# Fitting a nanobody to S100-B

How does a binder cover a surface where oily side chains lie among polar and charged ones? Burying the oily groups is favorable, but taking water from a charge has a cost, and so does holding a flexible loop still. Our target is the calcium-binding protein S100-B from birds (Neognathae), and our binder is a 125-residue nanobody with binding loops CDR1, CDR2 and CDR3.

Target sequence: MSELEKAMIAVIDAFHQYSGKEGDKHKLKKSELKELINNELPHFLGEIKDQETVDKVMEALDSNGDAECDFQEFVAFIAMVTAACHEFFEHE

Starting nanobody: QVQLVESGGGSVQAGGSLRLSCVASGDFLFLLAMGWFRQAPGKEREGVAALRAGSGVTYYADSVKGRFTVSLDNAKNTVYLQMNSLKPEDTALYYCAALVILAGGSGPDRVDTYWGQGTQVTVSA

Folding the sequences together gives this model.
């Protein structure tokens, strides 16, 4: 399995590891999203420490307005952050 | 919404030192990275040094490795560039840049890079 295939599977697994903890296993609630970011993305995003920040992050990702983050919204966010970081560090 | 203010530029003799600083302020959710870029007259802007805010991993252009040090005070959203052993070739307008996730609105354009107005560094032979 290639490193790229491993990375794609890791994204899928991370989402389901946290979305599967309560309620609807196909979506991330605010508490699950906070936990995912703090455990899996602390070096990209930093830690979320307060409820206001959690609310704002969910609002940013929740494109369909249901106050939860589905897999498609999560992947779009990951892609957006990855692309922005890539562009930022490519300047010469 | 997001503002970057550089300071610390000036004129020095070759071999001298300067320390640049840049404060990021405004309505953003996360600071992802900060860095320094430079542009000499008639040349394209080039990256000098940068770091990721969360991890502290740094990147340096080969031309400044060993001479320049980038650091970040996350509490103050302030990036610094310590420039030692300066050469005339380092003469340029130095820009601060910050990659942020914005606090307001919705949609895919919430990640963006903001730039300062620049601070001049002049190194005499």
């Amino acid at each position: 399995m290639s490193e790229l295939e491993k990375a794609m599977i890791a994204v899928i697994d991370a989402f389901h590891q946290y979305s599967g903890k309560e309620g609807d296993k196909h979506k991330l609630k605010k508490s699950e999203l906070k936990e995912l970011i703090n455990n899996e993305l602390p070096h990209f995003l930093g830690e979320i420490k307060d409820q206001e920040t959690v609310d704002k992050v969910m609002e940013a990702l929740d494109s369909n307005g249901d106050a939860e983050c589905d897999f498609q919204e999560f992947v779009a966010f990951i892609a957006m952050v990855t692309a922005a970081c890539h562009e930022f560090f490519e300047h010469e | 919404q997001v503002q970057l203010v550089e300071s610390g530029g000036g004129s020095v003799q070759a071999g001298g030192s300067l320390r640049l600083s840049c404060v990021a302020s405004g309505d953003f959710l996360f600071l992802l990275a900060m860095g320094w870029f430079r542009q000499a007259p008639g040349k394209e802007r080039e990256g000098v040094a940068a770091l990721r805010a969360g991890s502290g991993v740094t990147y340096y252009a080969d031309s400044v490795k060993g001479r320049f040090t980038v650091s970040l005070d996350n509490a103050k959203n302030t990036v610094y560039l310590q420039m030692n052993s300066l050469k005339p070739e380092d003469t340029a307008l130095y820009y601060c840049a910050a990659l942020v996730i914005l606090a307001g609105g919705s949609g895919p354009d919430r990640v963006d890079t903001y730039w300062g107005q620049g601070t001049q560094v002049t190194v005499s032979a």

Nothing here rests on measured affinities; the structures and outcomes are all computed predictions. Each variant carries one edit to the nanobody and is compared with the parent, the best design so far.

## The binding loops

Problem: The starting design has no reliable placement on the target, so we cannot say what its residues touch. Does A33→P, in CDR1, weaken or strengthen binding?

Solution: It weakens predicted binding, and the placement stays uncertain. Proline may constrain the backbone unfavorably.

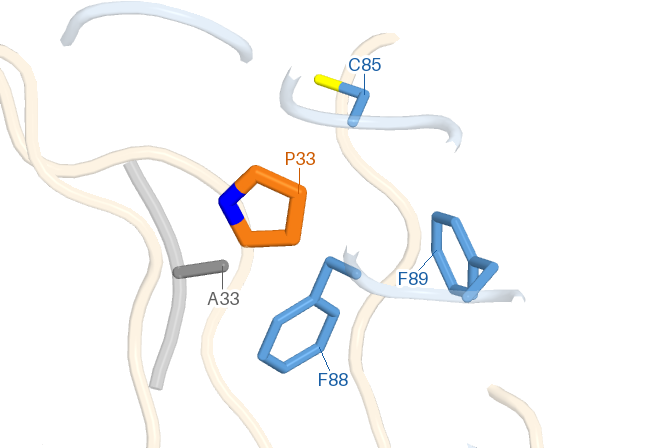
A33→P, with the old side chain gray, the new one orange, and target C85, F88 and F89 blue. Each close-up shows one of several predicted models, with close polar atoms joined by dashes; the text goes by what most predictions agree on, which may be fewer bonds.

Problem: What would you expect from L99→I, at a CDR3 position whose partners are likewise unknown?

Solution: Probably weaker binding. Isoleucine moves the branch closer to the backbone, but no dependable contacts explain the loss.

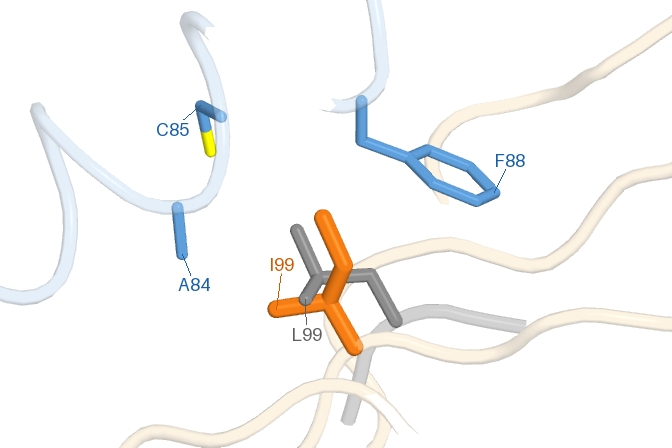
L99→I with target A84, C85 and F88.

Problem: L32 in CDR1 has no assignable partner. Would L32→Y help or hurt?

Solution: It hurts, by prediction. The binder remains unsettled, so the cause is unclear.

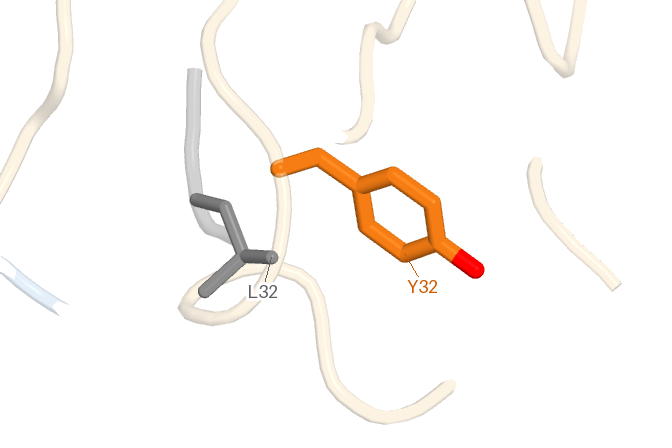
L32→Y, with the old binder overlaid on the new pose and no target residue near enough to draw.

Problem: Tell me whether G107→W, which adds a large ring to CDR3 in uncertain surroundings, helps or harms.

Solution: Neither, really. Computed binding is similar, no clear pose emerges, and the parent stays.

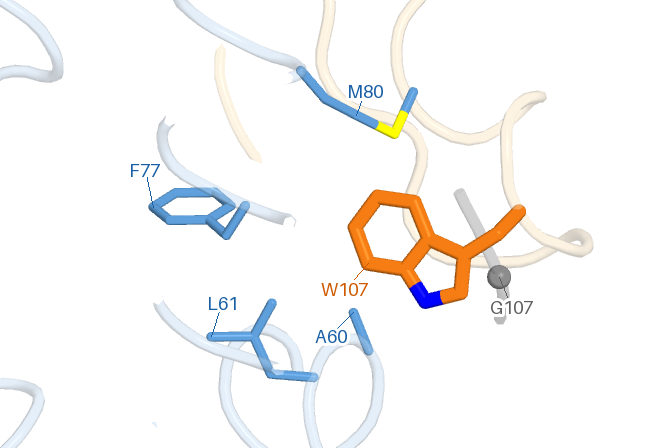
G107→W with target A60, L61, F77 and M80.

Problem: Its neighbor P108 also lacks known contacts. What would you expect if we applied P108→I?

Solution: Expect roughly unchanged binding. Removing proline's constraint leaves the placement unresolved, and the edit is dropped.

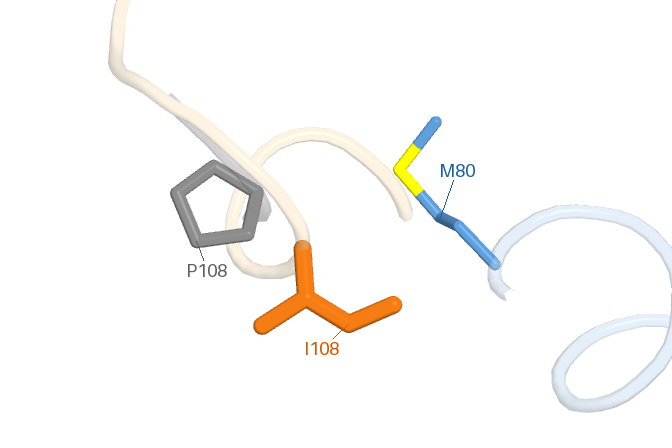
P108→I with target M80.

Problem: V111 in CDR3 cannot be located against the target either. Does V111→L weaken or strengthen binding?

Solution: It weakens it in the model. Leucine is longer, but we have no trustworthy pose in which to check its fit.

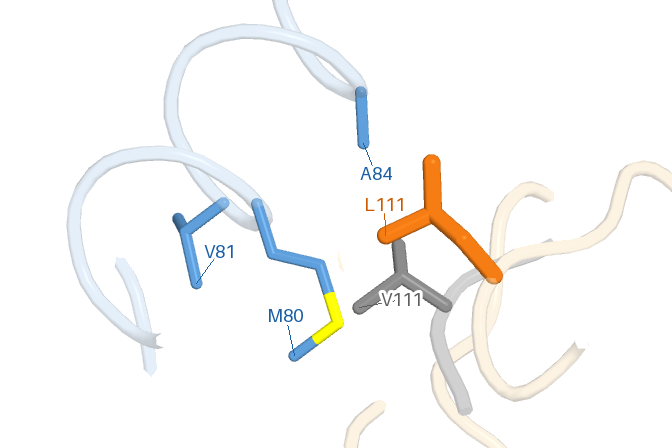
V111→L with target M80, V81 and A84.

Problem: What, if anything, would A50→G do, removing a CDR2 methyl group whose contacts are unknown?

Solution: Probably nothing. Predicted binding holds, the pose stays doubtful, and we keep alanine.

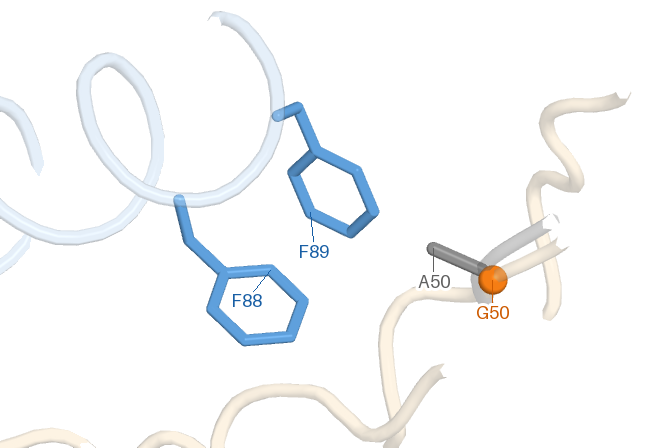
A50→G with target F88 and F89.

Problem: G54, also in CDR2, has no established partner. Would adding a methyl group through G54→A help or hurt?

Solution: It helps greatly in the prediction, and this variant becomes the parent. The binder now has a credible pose, with A54 against target H43 and F44. Alanine may both steady the loop and fill a small space.

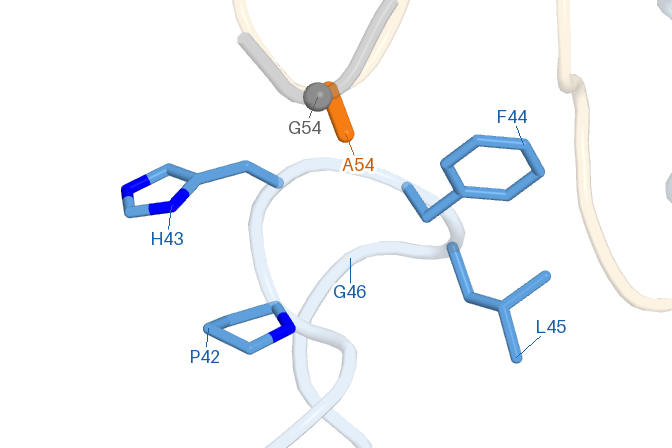
G54→A with target P42, H43, F44, L45 and G46.

## Around target H43 and the C-terminal helix

Problem: Binder A54 rests on target H43 and F44. Tell me plainly whether A54→Y helps or harms.

Solution: It harms predicted binding badly. Tyrosine meets target H43, L45 and G46 but leaves F44, and binder L32 loses target L45. The ring seems too large for a place where a methyl fits.

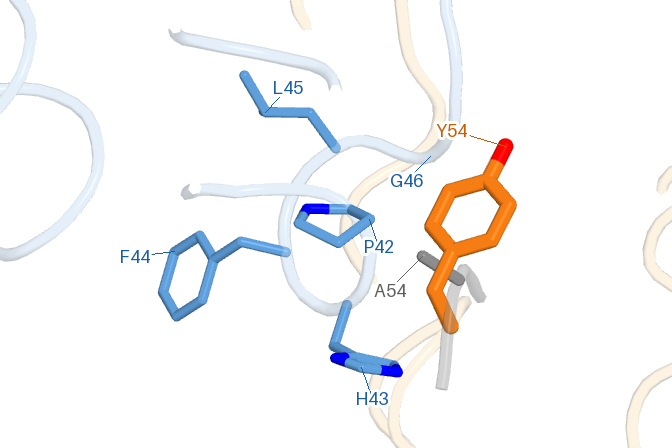
A54→Y with target P42, H43, F44, L45 and G46.

Problem: In this parent, V111 lies against target M80 and A84. What would you expect from V111→Y?

Solution: Expect weaker binding. Tyrosine keeps those partners and hydrogen-bonds to target E87, while binder I101 gains target M80. However, binder L32 and L99 lose target L45 and C85, respectively. Since leucine also fares worse here, extra bulk may shift the binder at a cost the hydrogen bond cannot repay.

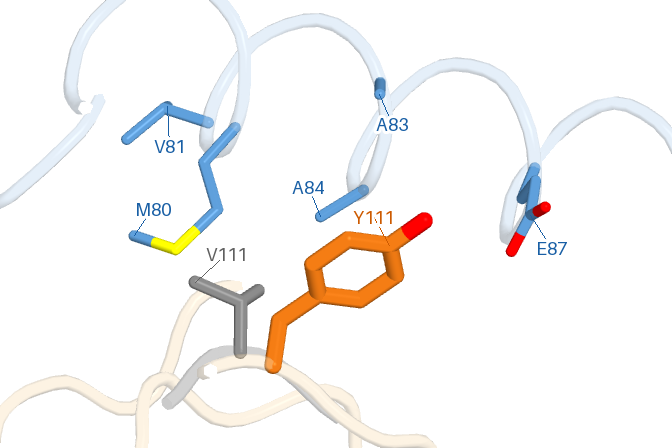
V111→Y with target M80, A84 and E87.

Problem: R52 in CDR2 leans on target F89. Does R52→Y weaken or strengthen binding?

Solution: Neither; computed binding is steady, so arginine stays. Tyrosine touches target F44 and C85 as well as F89, which shows that wider contact need not improve a design.

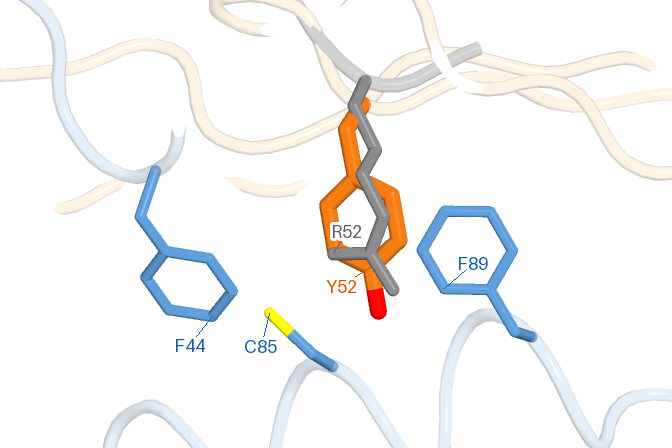
R52→Y with target F44, C85 and F89.

Problem: A97, at the base of CDR3, touches target F88. What would you expect A97→L to do?

Solution: Weaken binding sharply, the prediction says. Leucine still touches target F88, so the contacts alone give no reason. Possibly only a small side chain fits beside that ring.

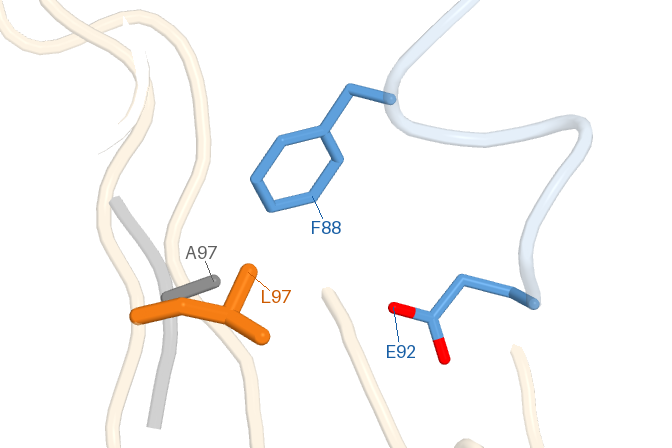
A97→L with target F88 and E92.

Problem: Binder L99 now nestles against target A84, C85 and F88. Would L99→I help or hurt in this parent?

Solution: It hurts predicted binding severely, and the binder no longer has a reliable pose. These isomers are similarly oily, so shape is the likely cause.

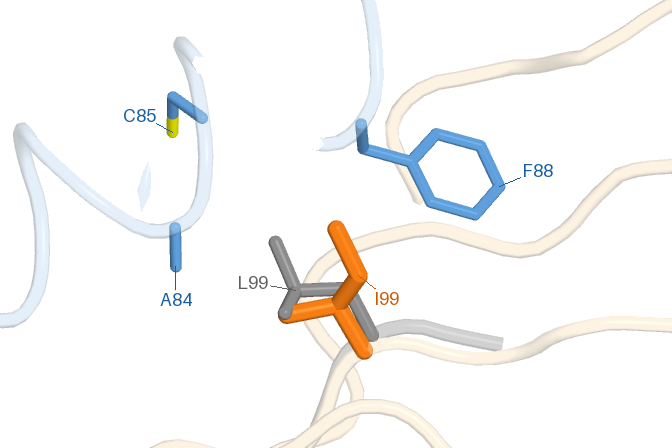
L99→I in the A54 parent, with target A84, C85 and F88.

## CDR1 and the middle of the target chain

Problem: Binder F30 sits against target L45, I48 and V57. Tell me whether F30→L helps or harms.

Solution: It harms modelled binding. Leucine loses target I48 and only grazes L45, T53 and V57. Filling this hydrophobic patch probably takes the reach of the larger ring.

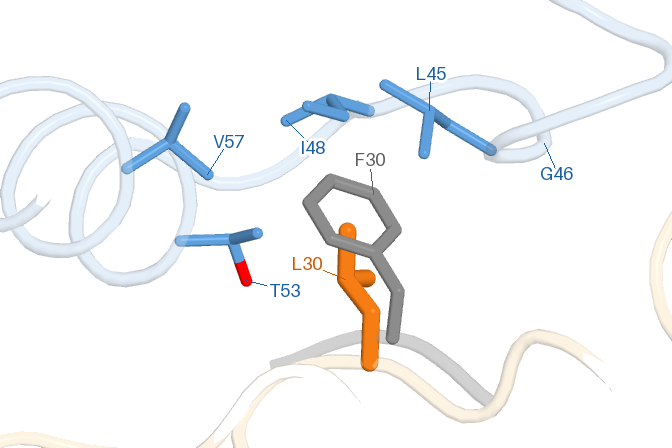
F30→L with target L45, I48, T53 and V57.

## CDR3, CDR2 and the target's C-terminal helix

Problem: D112 in CDR3 makes no lasting contact with the target. What would you expect if we applied D112→P?

Solution: Expect stronger binding, and this variant becomes the parent. Proline has no consistent partner either, so contacts do not explain the gain. It may hold the loop nearer its bound shape, or losing the charge may help.

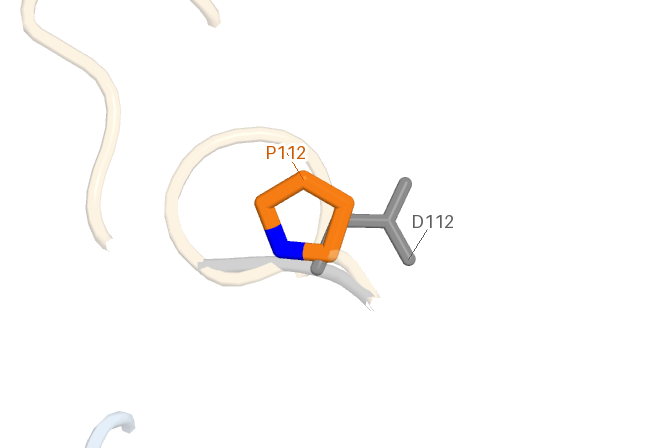
D112→P, with no target residue close enough to show.

Problem: Binder R110 hydrogen-bonds to the backbone of target A60 and lies on target M80. Does R110→L weaken or strengthen binding?

Solution: It strengthens predicted binding, and the edit is carried forward. Leucine gives up the hydrogen bond but meets target F77 and M80, while binder V111 gains target V81. This oily surface probably suits a side chain that can be buried without stripping water from a charge.

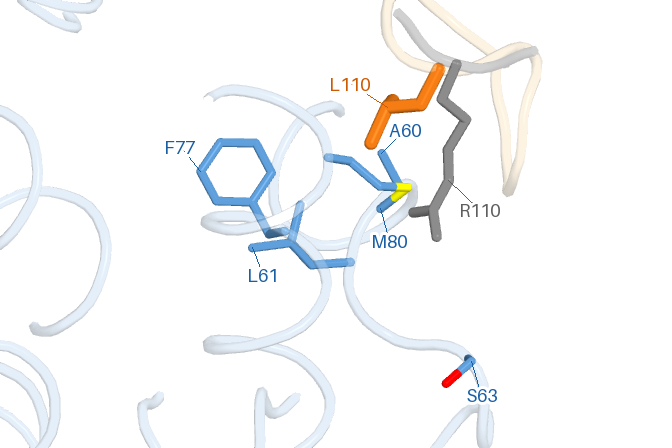
R110→L with target A60, F77 and M80.

Problem: Return to binder L99, against target A84, C85 and F88. What, if anything, would L99→T do?

Solution: It is predicted to weaken binding greatly. Threonine merely brushes target A84 and F88. Binder A54 gains target L45, but binder L32, V111 and T113 lose target L45, V81 and F88, respectively. Threonine is shorter and more polar, and like isoleucine it branches next to the backbone, a shape this site seems to tolerate poorly.

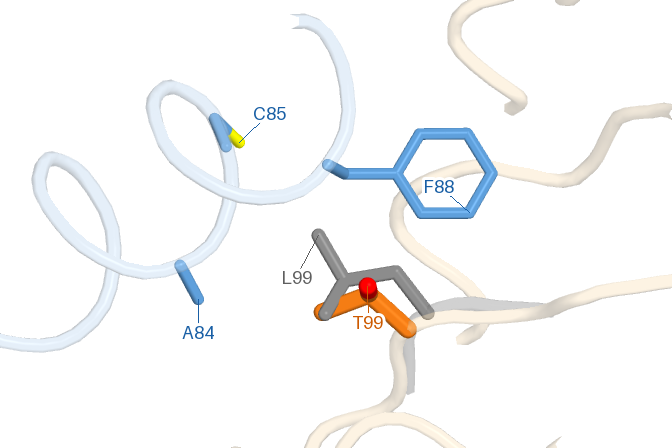
L99→T with target A84, C85 and F88.

Problem: Y59 in CDR2 rests on target F89. Would Y59→H help or hurt?

Solution: Neither, by prediction, and the parent stands. Histidine also rests on target F89, so either flat ring apparently serves.

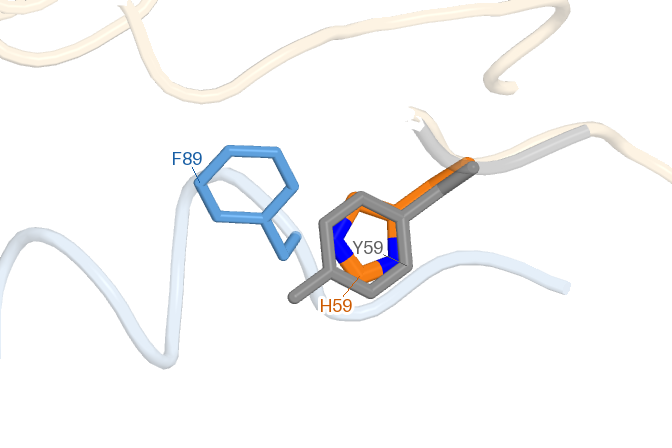
Y59→H with target F89.

## The whole interface

The best design carries G54→A, R110→L and D112→P. It is predicted to bind far better than the start, with moderate confidence in the modelled interface.

Final nanobody: QVQLVESGGGSVQAGGSLRLSCVASGDFLFLLAMGWFRQAPGKEREGVAALRAASGVTYYADSVKGRFTVSLDNAKNTVYLQMNSLKPEDTALYYCAALVILAGGSGPDLVPTYWGQGTQVTVSA

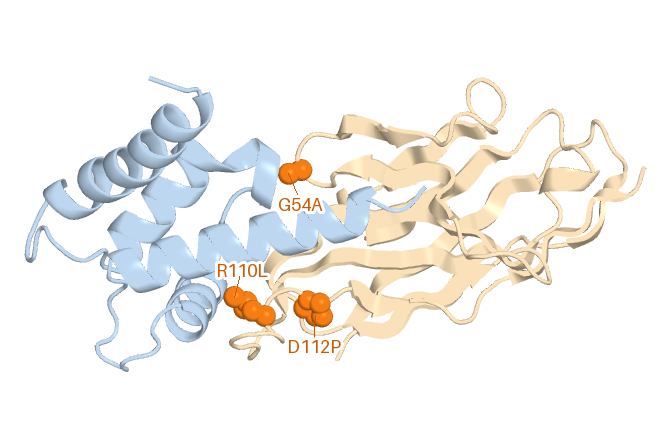
The final complex, with the target pale blue, the binder pale orange, and the side chains that differ from the start as orange spheres.

What does this target want? The predictions favor closely fitted hydrophobic contact in two regions. On the C-terminal helix, binder L99 meets target A84, C85 and F88, while binder I101, L110 and V111 together cover target F77, M80 and V81. Binder A33, A50, R52, Y59, A97 and T113 surround target F88 and F89, with some latitude at binder positions 52 and 59.

In the middle of the target chain, they favor a large ring at binder position 30, against target L45, I48 and V57, and just a methyl at position 54, against target H43 and F44. Binder D27 forms a salt bridge with target K56, though no variant tests its value. Away from direct contact, proline is favored over aspartate at binder position 112.

On the binder, the predictions argue against added bulk at 54, 97 and 111, branching next to the backbone at 99, and trading the ring at 30 for leucine. They also disfavor tyrosine at 32 and proline at 33, though without a reliable pose. Overall, they favor side chains of fitting size and shape over those that simply touch more of the target.